Q: A glutamate sits on one helix of this target, a charged residue among alanines, a valine and a leucine. The target is a bacterial adenylate/guanylate cyclase domain-containing protein, and the binder is a nanobody.

Target sequence: MESRYQLCQRYLSPAVIERLPEDPHELKLGGQRQEITSLFADIRGFGDFSQQHDPETLVEVLNQYLAVGAEAVLAEEGTLDKFMGDAVVAFFNAPLPQADHVLRAVRAALKIREGVALLHERLPPAHRLAYGVGISIGDAVVGNVGTAKQMDYTAIGPSVNLARRLQEAAGPGQILLAQEAYQRVRERVEARPLPPMKVKGFSEPITVYELLGLR

Starting nanobody: AVQLQASGGGFVQPGGSLRLSCAASGFTFGLLRMGWFRQAPGKEREFVSAIFIVLGNQYYADSVKGRFTISRDNSKNTVYLQMNSLRAEDTATYYCAATTVVINIFGDNYDYWGQGTQVTVSS

Computed backbone of the complex, before any changes:
Amino acid sequence: MESRYQLCQRYLSPAVIERLPEDPHELKLGGQRQEITSLFADIRGFGDFSQQHDPETLVEVLNQYLAVGAEAVLAEEGTLDKFMGDAVVAFFNAPLPQADHVLRAVRAALKIREGVALLHERLPPAHRLAYGVGISIGDAVVGNVGTAKQMDYTAIGPSVNLARRLQEAAGPGQILLAQEAYQRVRERVEARPLPPMKVKGFSEPITVYELLGLR
Amino acid sequence: AVQLQASGGGFVQPGGSLRLSCAASGFTFGLLRMGWFRQAPGKEREFVSAIFIVLGNQYYADSVKGRFTISRDNSKNTVYLQMNSLRAEDTATYYCAATTVVINIFGDNYDYWGQGTQVTVSS
Repeated sequence: MESRYQLCQRYLSPAVIERLPEDPHELKLGGQRQEITSLFADIRGFGDFSQQHDPETLVEVLNQYLAVGAEAVLAEEGTLDKFMGDAVVAFFNAPLPQADHVLRAVRAALKIREGVALLHERLPPAHRLAYGVGISIGDAVVGNVGTAKQMDYTAIGPSVNLARRLQEAAGPGQILLAQEAYQRVRERVEARPLPPMKVKGFSEPITVYELLGLR
Repeated sequence: AVQLQASGGGFVQPGGSLRLSCAASGFTFGLLRMGWFRQAPGKEREFVSAIFIVLGNQYYADSVKGRFTISRDNSKNTVYLQMNSLRAEDTATYYCAATTVVINIFGDNYDYWGQGTQVTVSS
């Protein structure tokens, strides 16, 4: 029996798929406004790396880093939105609610950093890259977007864009939290404030925290 | 060429245990995921378990959760499937598989497949 869960398997963890209702109409997949935590992870310096290596090597190295990103998100039962070139885009608290969705994103980001370190032990120095990560929380519209032949389950909203902007500002191995995300997990994480940051789309500098680890 | 050598199958009584091994060789870059599938006569091949090599994330089919444990030894490029509390329904040919690309966890589109090893559980 082919269920709509087959369409979701690429983007959801097995544990989440098992908890989904069998009737697709019981699952609110189409265009729902809800609070989510968004995570963007992107390989720092990939542009320069891609110019220095042949396409076969590039694809093989890229696949290893994307797998670390994807597996870290899925291990925390997150939703893998898409790969955007060398970036992993994910969110939490949809399609199924998760009371601890900010902490899950934090743990996923830390798993990415751990996975990269483990991957480096198996790679020559020239292939040792690192992710920059951005995390934000806020309301978003979550659902299927696209055409009748190519639908993506994704999230759209200002907080999603903020996670992307934080990721763009993050250095190699750096994990940045929007203030609102930090506040939700402040008792569970070790983090430090950074100088206020100018972010595209915000008129005033915003408060950002660098995640250092779990308490 | 990537080679997968599976071993450890055999005959066992219900309630018994077996440990399968799958050693991988002949790859240029590290494998991303290794897994086990099984096929009983007259049935389709089904997912059993998989492990993500880098982080060690483990995945199991519902039918084997709590009874089977997958593990890895990255220094030997080998994965193991410890099968406890075996049942007649576990009788099948078990196949090791591996991939170097991101794929669906439950899917059987792995790039490389080993020879099967027979597991027979009978009273």

How do they meet?

A: All structures and outcomes here are computed, and no experiment supports them. Numbering runs sequentially along each chain, without an antibody scheme. That glutamate, target E71, forms a salt bridge with binder R33 and hydrogen bonds with N57 and Y59 of CDR2. CDR1 lies against target E60, V61 and Q64, while CDR3 reaches target P14, A67 and F83. This design is the first incumbent, meaning the best so far.

Q: Binder Q58, in CDR2, has no lasting target contact. Would Q to T at position 58 make a stronger or a weaker candidate?

A: Neither; it is predicted to be equivalent, so the incumbent stays. Threonine also keeps clear of the target, which probably explains the tie.

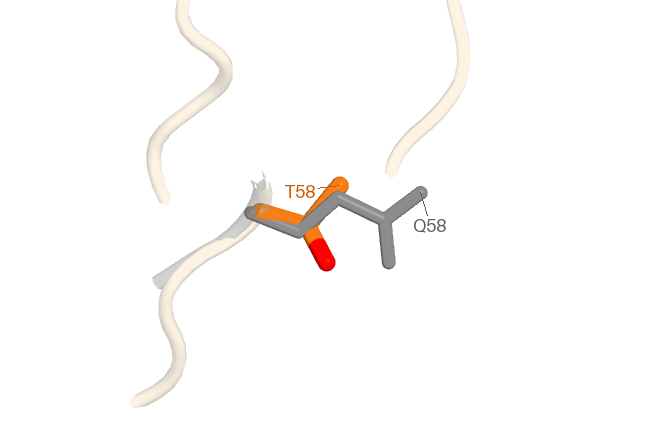
Q to T at position 58, with the old side chain gray and the new one orange; target residues, blue in these close-ups, are too distant to appear. Here and below, any dashes link polar atoms that lie close in one sampled model; the text follows the consensus of the predictions, so the two can differ.

Q: Binder N57 hydrogen bonds to the side chain and backbone of target E71. Would you expect N to E at position 57 to help engagement?

A: No, predicted engagement seems unaffected, and asparagine stays. The glutamate rests against target E71 and A75 and pairs with K111, while the binder backbone at 56 and 57 bonds to E71. Placing two acids together may offset those gains.

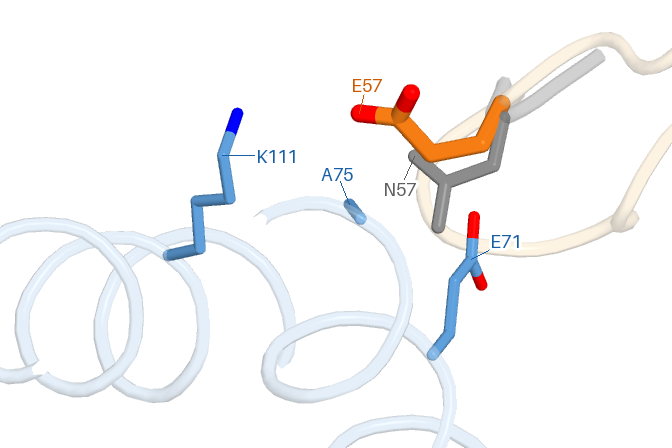
N to E at position 57, with target E71, A75 and K111.

Q: Binder F52, in CDR2, covers target A67, V68 and E71. Is my colleague right that F to I at position 52 binds more poorly?

A: Yes, that is the prediction. Isoleucine reaches only E71. Binder I105 gains contact with that glutamate, but N57 loses a hydrogen bond to it, and binder L55 leaves target E114 and G115. The broad ring probably helps seat the loop.

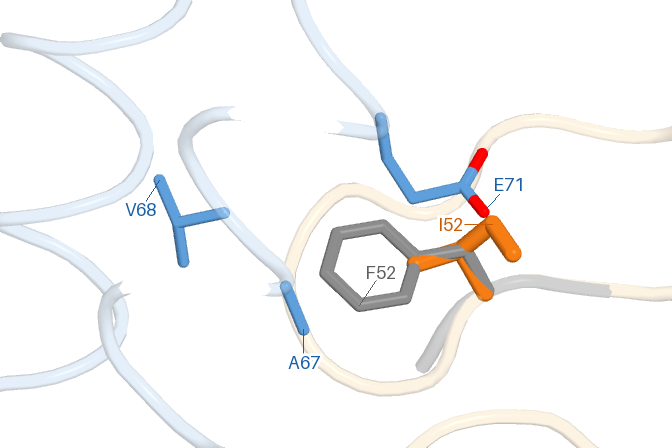
F to I at position 52, with target A67, V68 and E71.

Q: Binder L55, also in CDR2, nestles against target A72, E114 and G115. How does L to D at position 55 compare with the incumbent?

A: Its predicted affinity falls far short. Aspartate only grazes target L118, and binder F29, V54 and N57 lose contacts too. A carboxylate is costly to strip of water, and target E114 probably repels it.

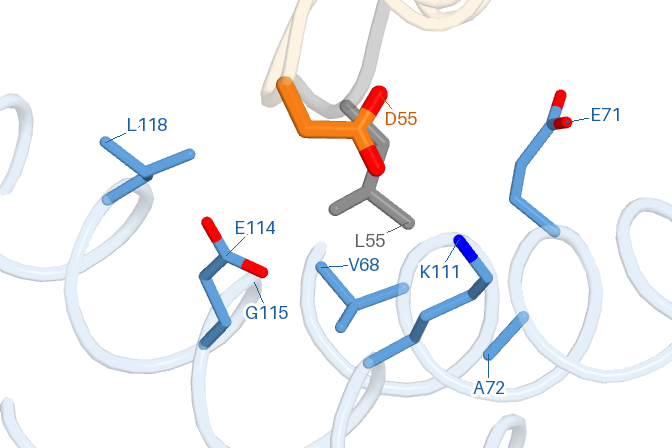
L to D at position 55, with target residues including A72, E114, G115 and L118.

Q: Binder N104, in CDR3, brushes target Q9 and R10. Is N to S at position 104 favorable?

A: It is computed to be neutral and is not kept. Serine settles against target R10, while binder L55 loses touch with target E114. Either small polar residue seems acceptable here.

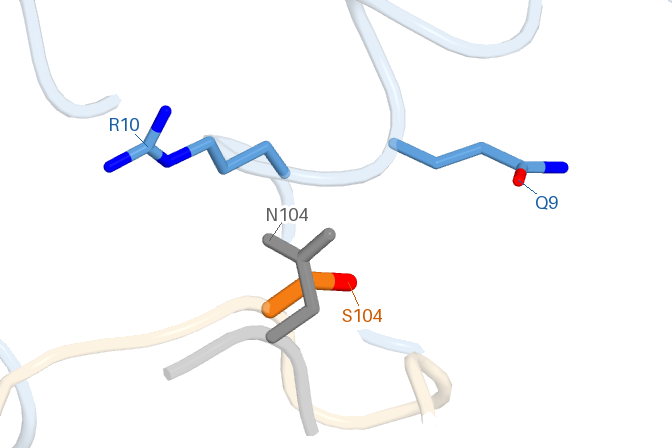
N to S at position 104, with target Q9 and R10.

Q: Binder Y59 hydrogen bonds to target E71. True or false: Y to L at position 59 binds less tightly than the incumbent.

A: False; modelled binding is roughly equal, and tyrosine stays. Leucine makes no persistent contact, so that hydrogen bond appears dispensable, perhaps because E71 has other partners.

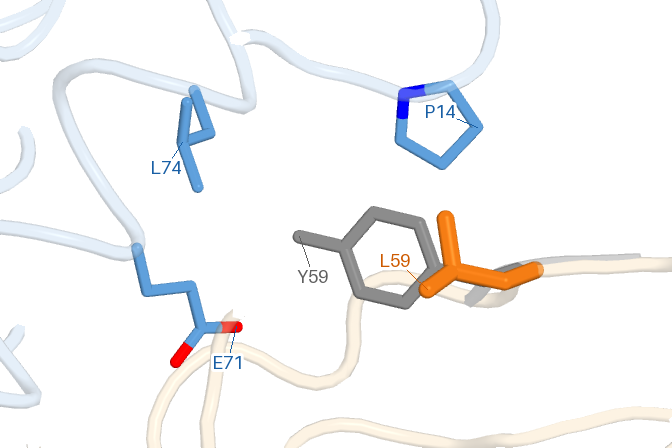
Y to L at position 59, with target P14, E71 and L74.

Q: Binder L31, in CDR1, only skims target R122. Would L to D at position 31 make a stronger or a weaker candidate?

A: Weaker, the prediction suggests. Aspartate also skims R122, without forming a salt bridge. Binder I103 gains target R10, but binder F29, L32 and V54 lose target E60, A67 and V68 respectively. The local contact does not explain this; the charge may unsettle the loop.

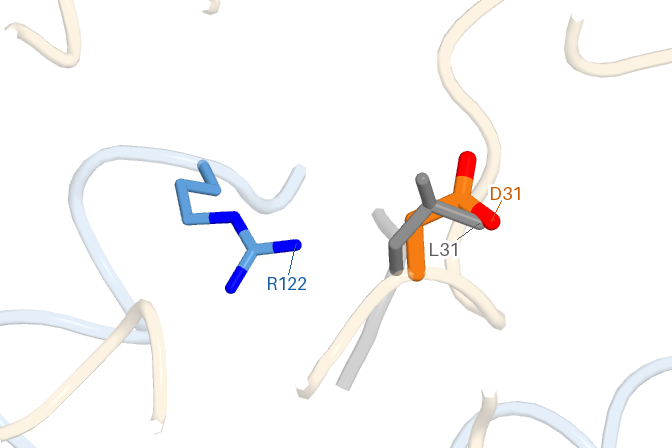
L to D at position 31, with target R122.

Q: Binder V54, in CDR2, sits on target V68 and G115. Would you expect V to I at position 54 to help?

A: No, modelled engagement is about the same, so valine remains. Isoleucine holds the same partners, and binder F29 picks up target L123. There seems to be room for an extra carbon but little reward.

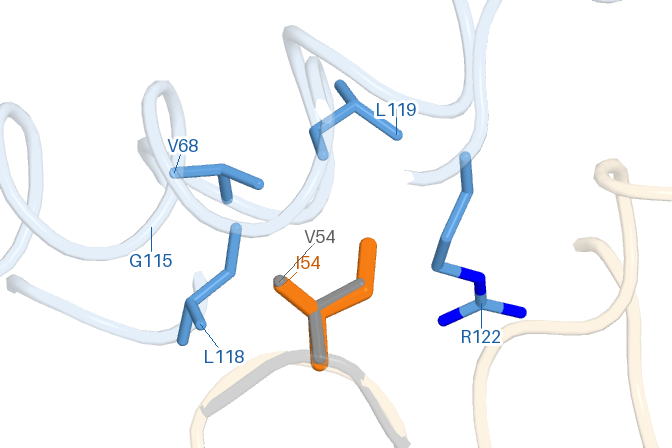
V to I at position 54, with target V68, G115, L118, L119 and R122.

Q: Binder N57 still has its hydrogen bonds to target E71. My colleague thinks N to T at position 57 binds more poorly. Is that true?

A: No, it is predicted to bind more strongly and becomes the incumbent. Threonine bonds to E71 through both side chain and backbone, and fits against target E71 and A75. The backbones of binder L55 and G56 also bond to E71, and that of binder V102 to target N63. A compact, uncharged, branched residue may help the loop cup the glutamate.

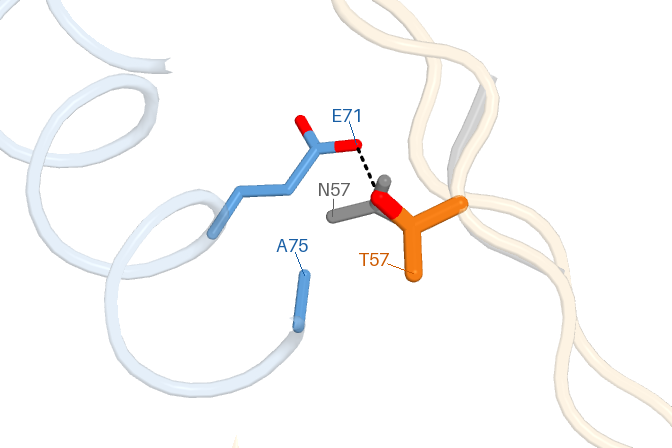
N to T at position 57, with target E71 and A75.

Q: In this incumbent, binder F52 rests only on target E71. How does F to W at position 52 compare in affinity?

A: It closely matches the incumbent in the predictions and is not adopted. Tryptophan spans target A70, E71 and L74, but CDR3 loses contacts with target Y11, N63 and A67. The gains and losses plausibly cancel.

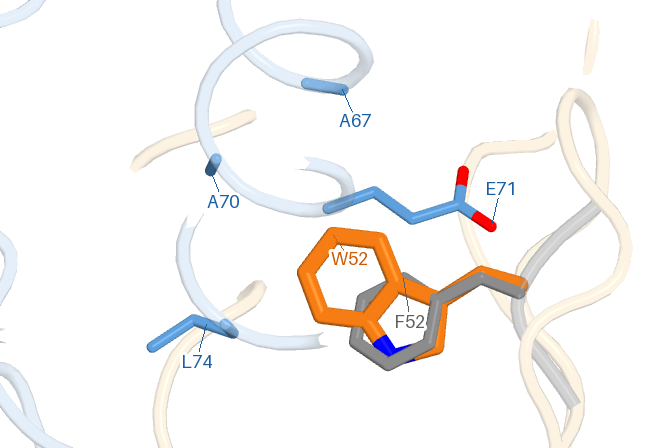
F to W at position 52, with target A67, A70, E71 and L74.

Q: Binder F29, in CDR1, now leans on target E60, while binder D108, in CDR3, has no regular partner. Are F to Y at position 29 and D to E at position 108 favorable together?

A: Yes, the pair is predicted to be favorable, and both join T57 in the incumbent. Y29 contacts target E60, V61, Q64, L123 and H127, whereas E108 remains unengaged. The binder's G30 backbone bonds to target Q64, and target N63 gains binder L32 while losing its bond to binder T100. Tyrosine's broader fit could explain the gain, but neither substitution is tested alone.

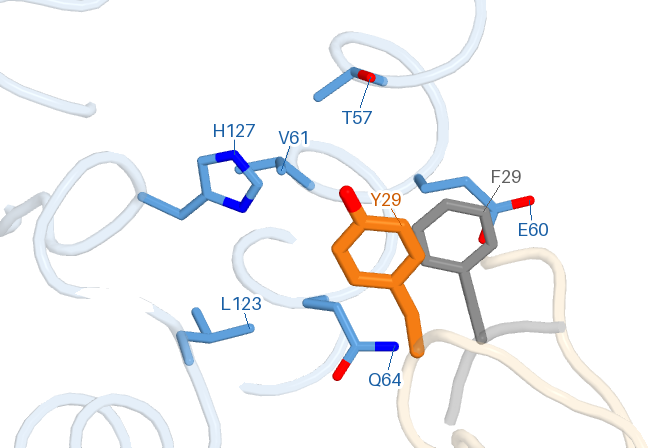
F to Y at position 29, with target residues including E60, V61, Q64, L123 and H127.

Q: Binder L32, in CDR1, touches target N63, Q64 and A67, and binder F52 touches target E71. True or false: L to I at position 32 with F to W at position 52 binds less tightly.

A: False; computed binding is about equal, and neither is kept. Isoleucine retains only A67, while tryptophan again covers target A70, E71 and L74. One may compensate for the other, or both may matter little.

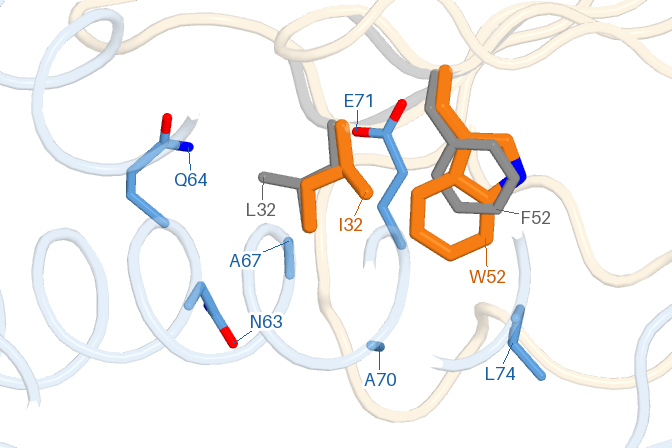
L to I at position 32 and F to W at position 52, with target N63, Q64, A67, A70, E71 and L74.

Q: Binder F52 still meets target E71, and its neighbor I53 grazes target R122. Would F to W at position 52 plus I to W at position 53 be stronger or weaker?

A: Weaker, by prediction. W52 makes the same contacts as before, but W53 finds no stable partner, and binder G30 loses its bond to target Q64. Since W52 alone ties with an earlier incumbent, bulk at 53, or crowding between the rings, is the likelier cause.

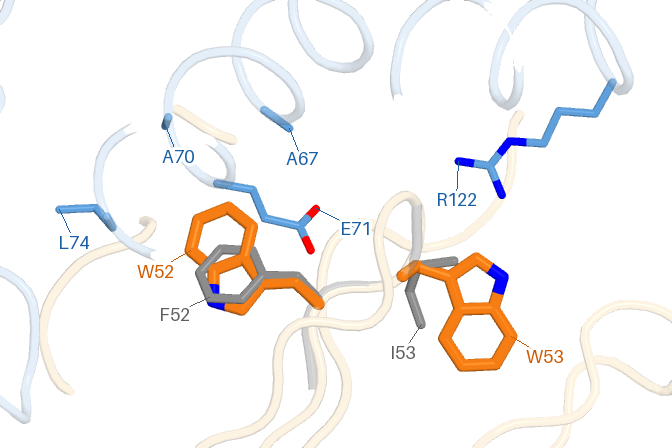
F to W at position 52 and I to W at position 53, with target A67, A70, E71, L74 and R122.

Q: Binder T100, in CDR3, now has only glancing contact with target N63. Should T to L at position 100 help engagement?

A: No, it is expected to make little difference, so threonine stays. Leucine is just as marginal against N63, although binder Y29 gains a hydrogen bond to target H127. The larger side chain apparently finds little to cover.

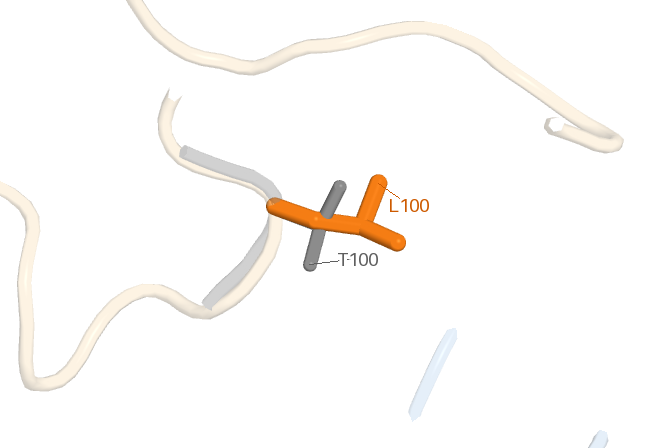
T to L at position 100, with no target residue near enough to draw.

Q: Binder Y29 lies across target E60, V61, Q64, L123 and H127. Does Y to N at position 29 bind more poorly, as my colleague thinks?

A: Yes, the prediction agrees with your colleague. Asparagine gives up that packing for a backbone hydrogen bond to target Q64, and binder G30 loses its own. This patch probably needs the surface of a ring.

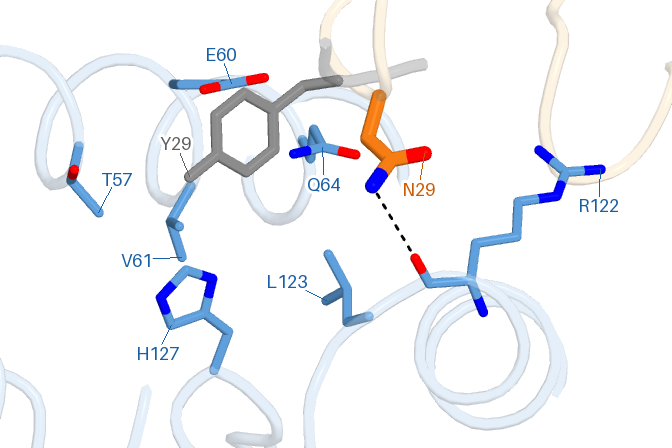
Y to N at position 29, with target residues including E60, V61, Q64, L123 and H127.

Q: The binder's G30 backbone bonds to target Q64, and its F52 ring lies on target E71. How does G to S at position 30 with F to N at position 52 compare?

A: It falls far below the incumbent in predicted affinity. The binder shifts on the target. Serine bonds to target E60 and touches Q64, while binder N52, R33, Y59 and I105 all engage target E71. However, binder Y29 leaves target L123 and H127, and binder V54 leaves target G115. New polar contacts seem a poor trade for that packing, though the blame cannot be divided between the substitutions.

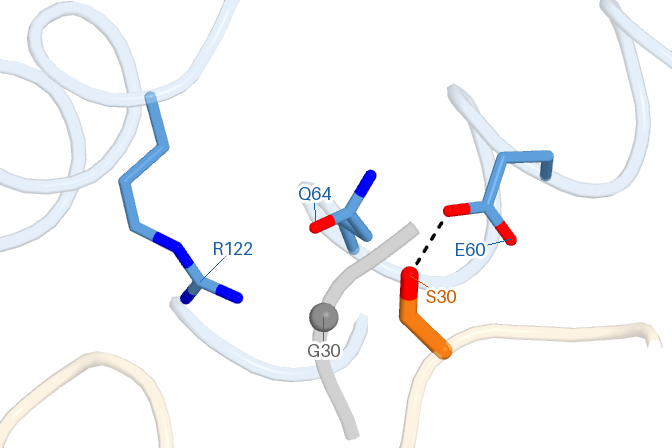
G to S at position 30, with target E60, Q64 and R122.

Q: Binder L31 has no consistent target contact in this incumbent. Is L to P at position 31 favorable?

A: It is predicted to be neither favorable nor harmful, and leucine stays. Proline brushes target R122, and binder Y29 gains hydrogen bonds to target R122 and H127. Leucine itself seems unnecessary, suggesting that the earlier penalty comes from aspartate's own chemistry.

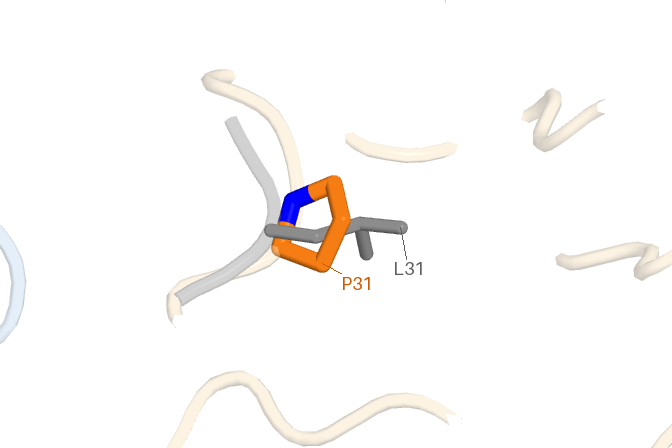
L to P at position 31, with no target residue close enough to show.

Q: Binder G30 keeps its backbone bond to target Q64. True or false: G to T at position 30 binds less tightly.

A: True, according to the prediction. Threonine meets target R122, but the Q64 bond disappears. Glycine probably permits a close approach or backbone shape that a side chain disturbs.

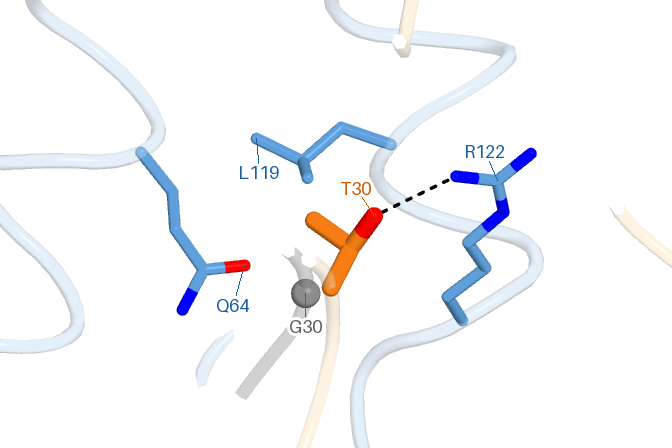
G to T at position 30, with target Q64, L119 and R122.

Q: Which design is best overall?

A: It carries N to T at position 57, F to Y at position 29 and D to E at position 108. It is predicted to bind far better than the start, and its interface is modelled with confidence.

Final nanobody: AVQLQASGGGFVQPGGSLRLSCAASGFTYGLLRMGWFRQAPGKEREFVSAIFIVLGTQYYADSVKGRFTISRDNSKNTVYLQMNSLRAEDTATYYCAATTVVINIFGENYDYWGQGTQVTVSS

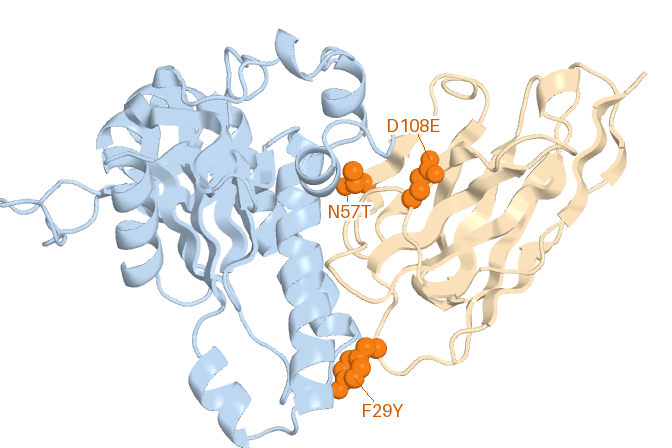
The whole final complex, with the target pale blue, the binder pale orange and the side chains that differ from the start as orange spheres.

Q: What does this target want from a binder?

A: The predictions favor a CDR2 that surrounds target E71 with backbone hydrogen bonds from binder positions 55 to 57, with threonine at 57. They favor an aromatic ring at binder 52, valine or isoleucine at 54, and leucine at 55, the latter two positions covering target V68, A72 and G115. In CDR1, they favor a ring at 29, tyrosine in the best design, reaching target V61, L123 and H127, and glycine at 30 beside target Q64. Binder L32 and CDR3 residues V102, I103, I105 and F106 extend the interface, though those CDR3 residues are never varied.

Binder positions 58, 59, 100 and 104 tolerate the substitutions tried without predicted benefit. The predictions disfavor aspartate at 31 and especially 55, losing the ring at 29 or 52, threonine at 30, and adjacent tryptophans at 52 and 53. Extra hydrogen bonds or salt bridges do not reliably improve predicted binding, least of all when nonpolar packing is lost with them.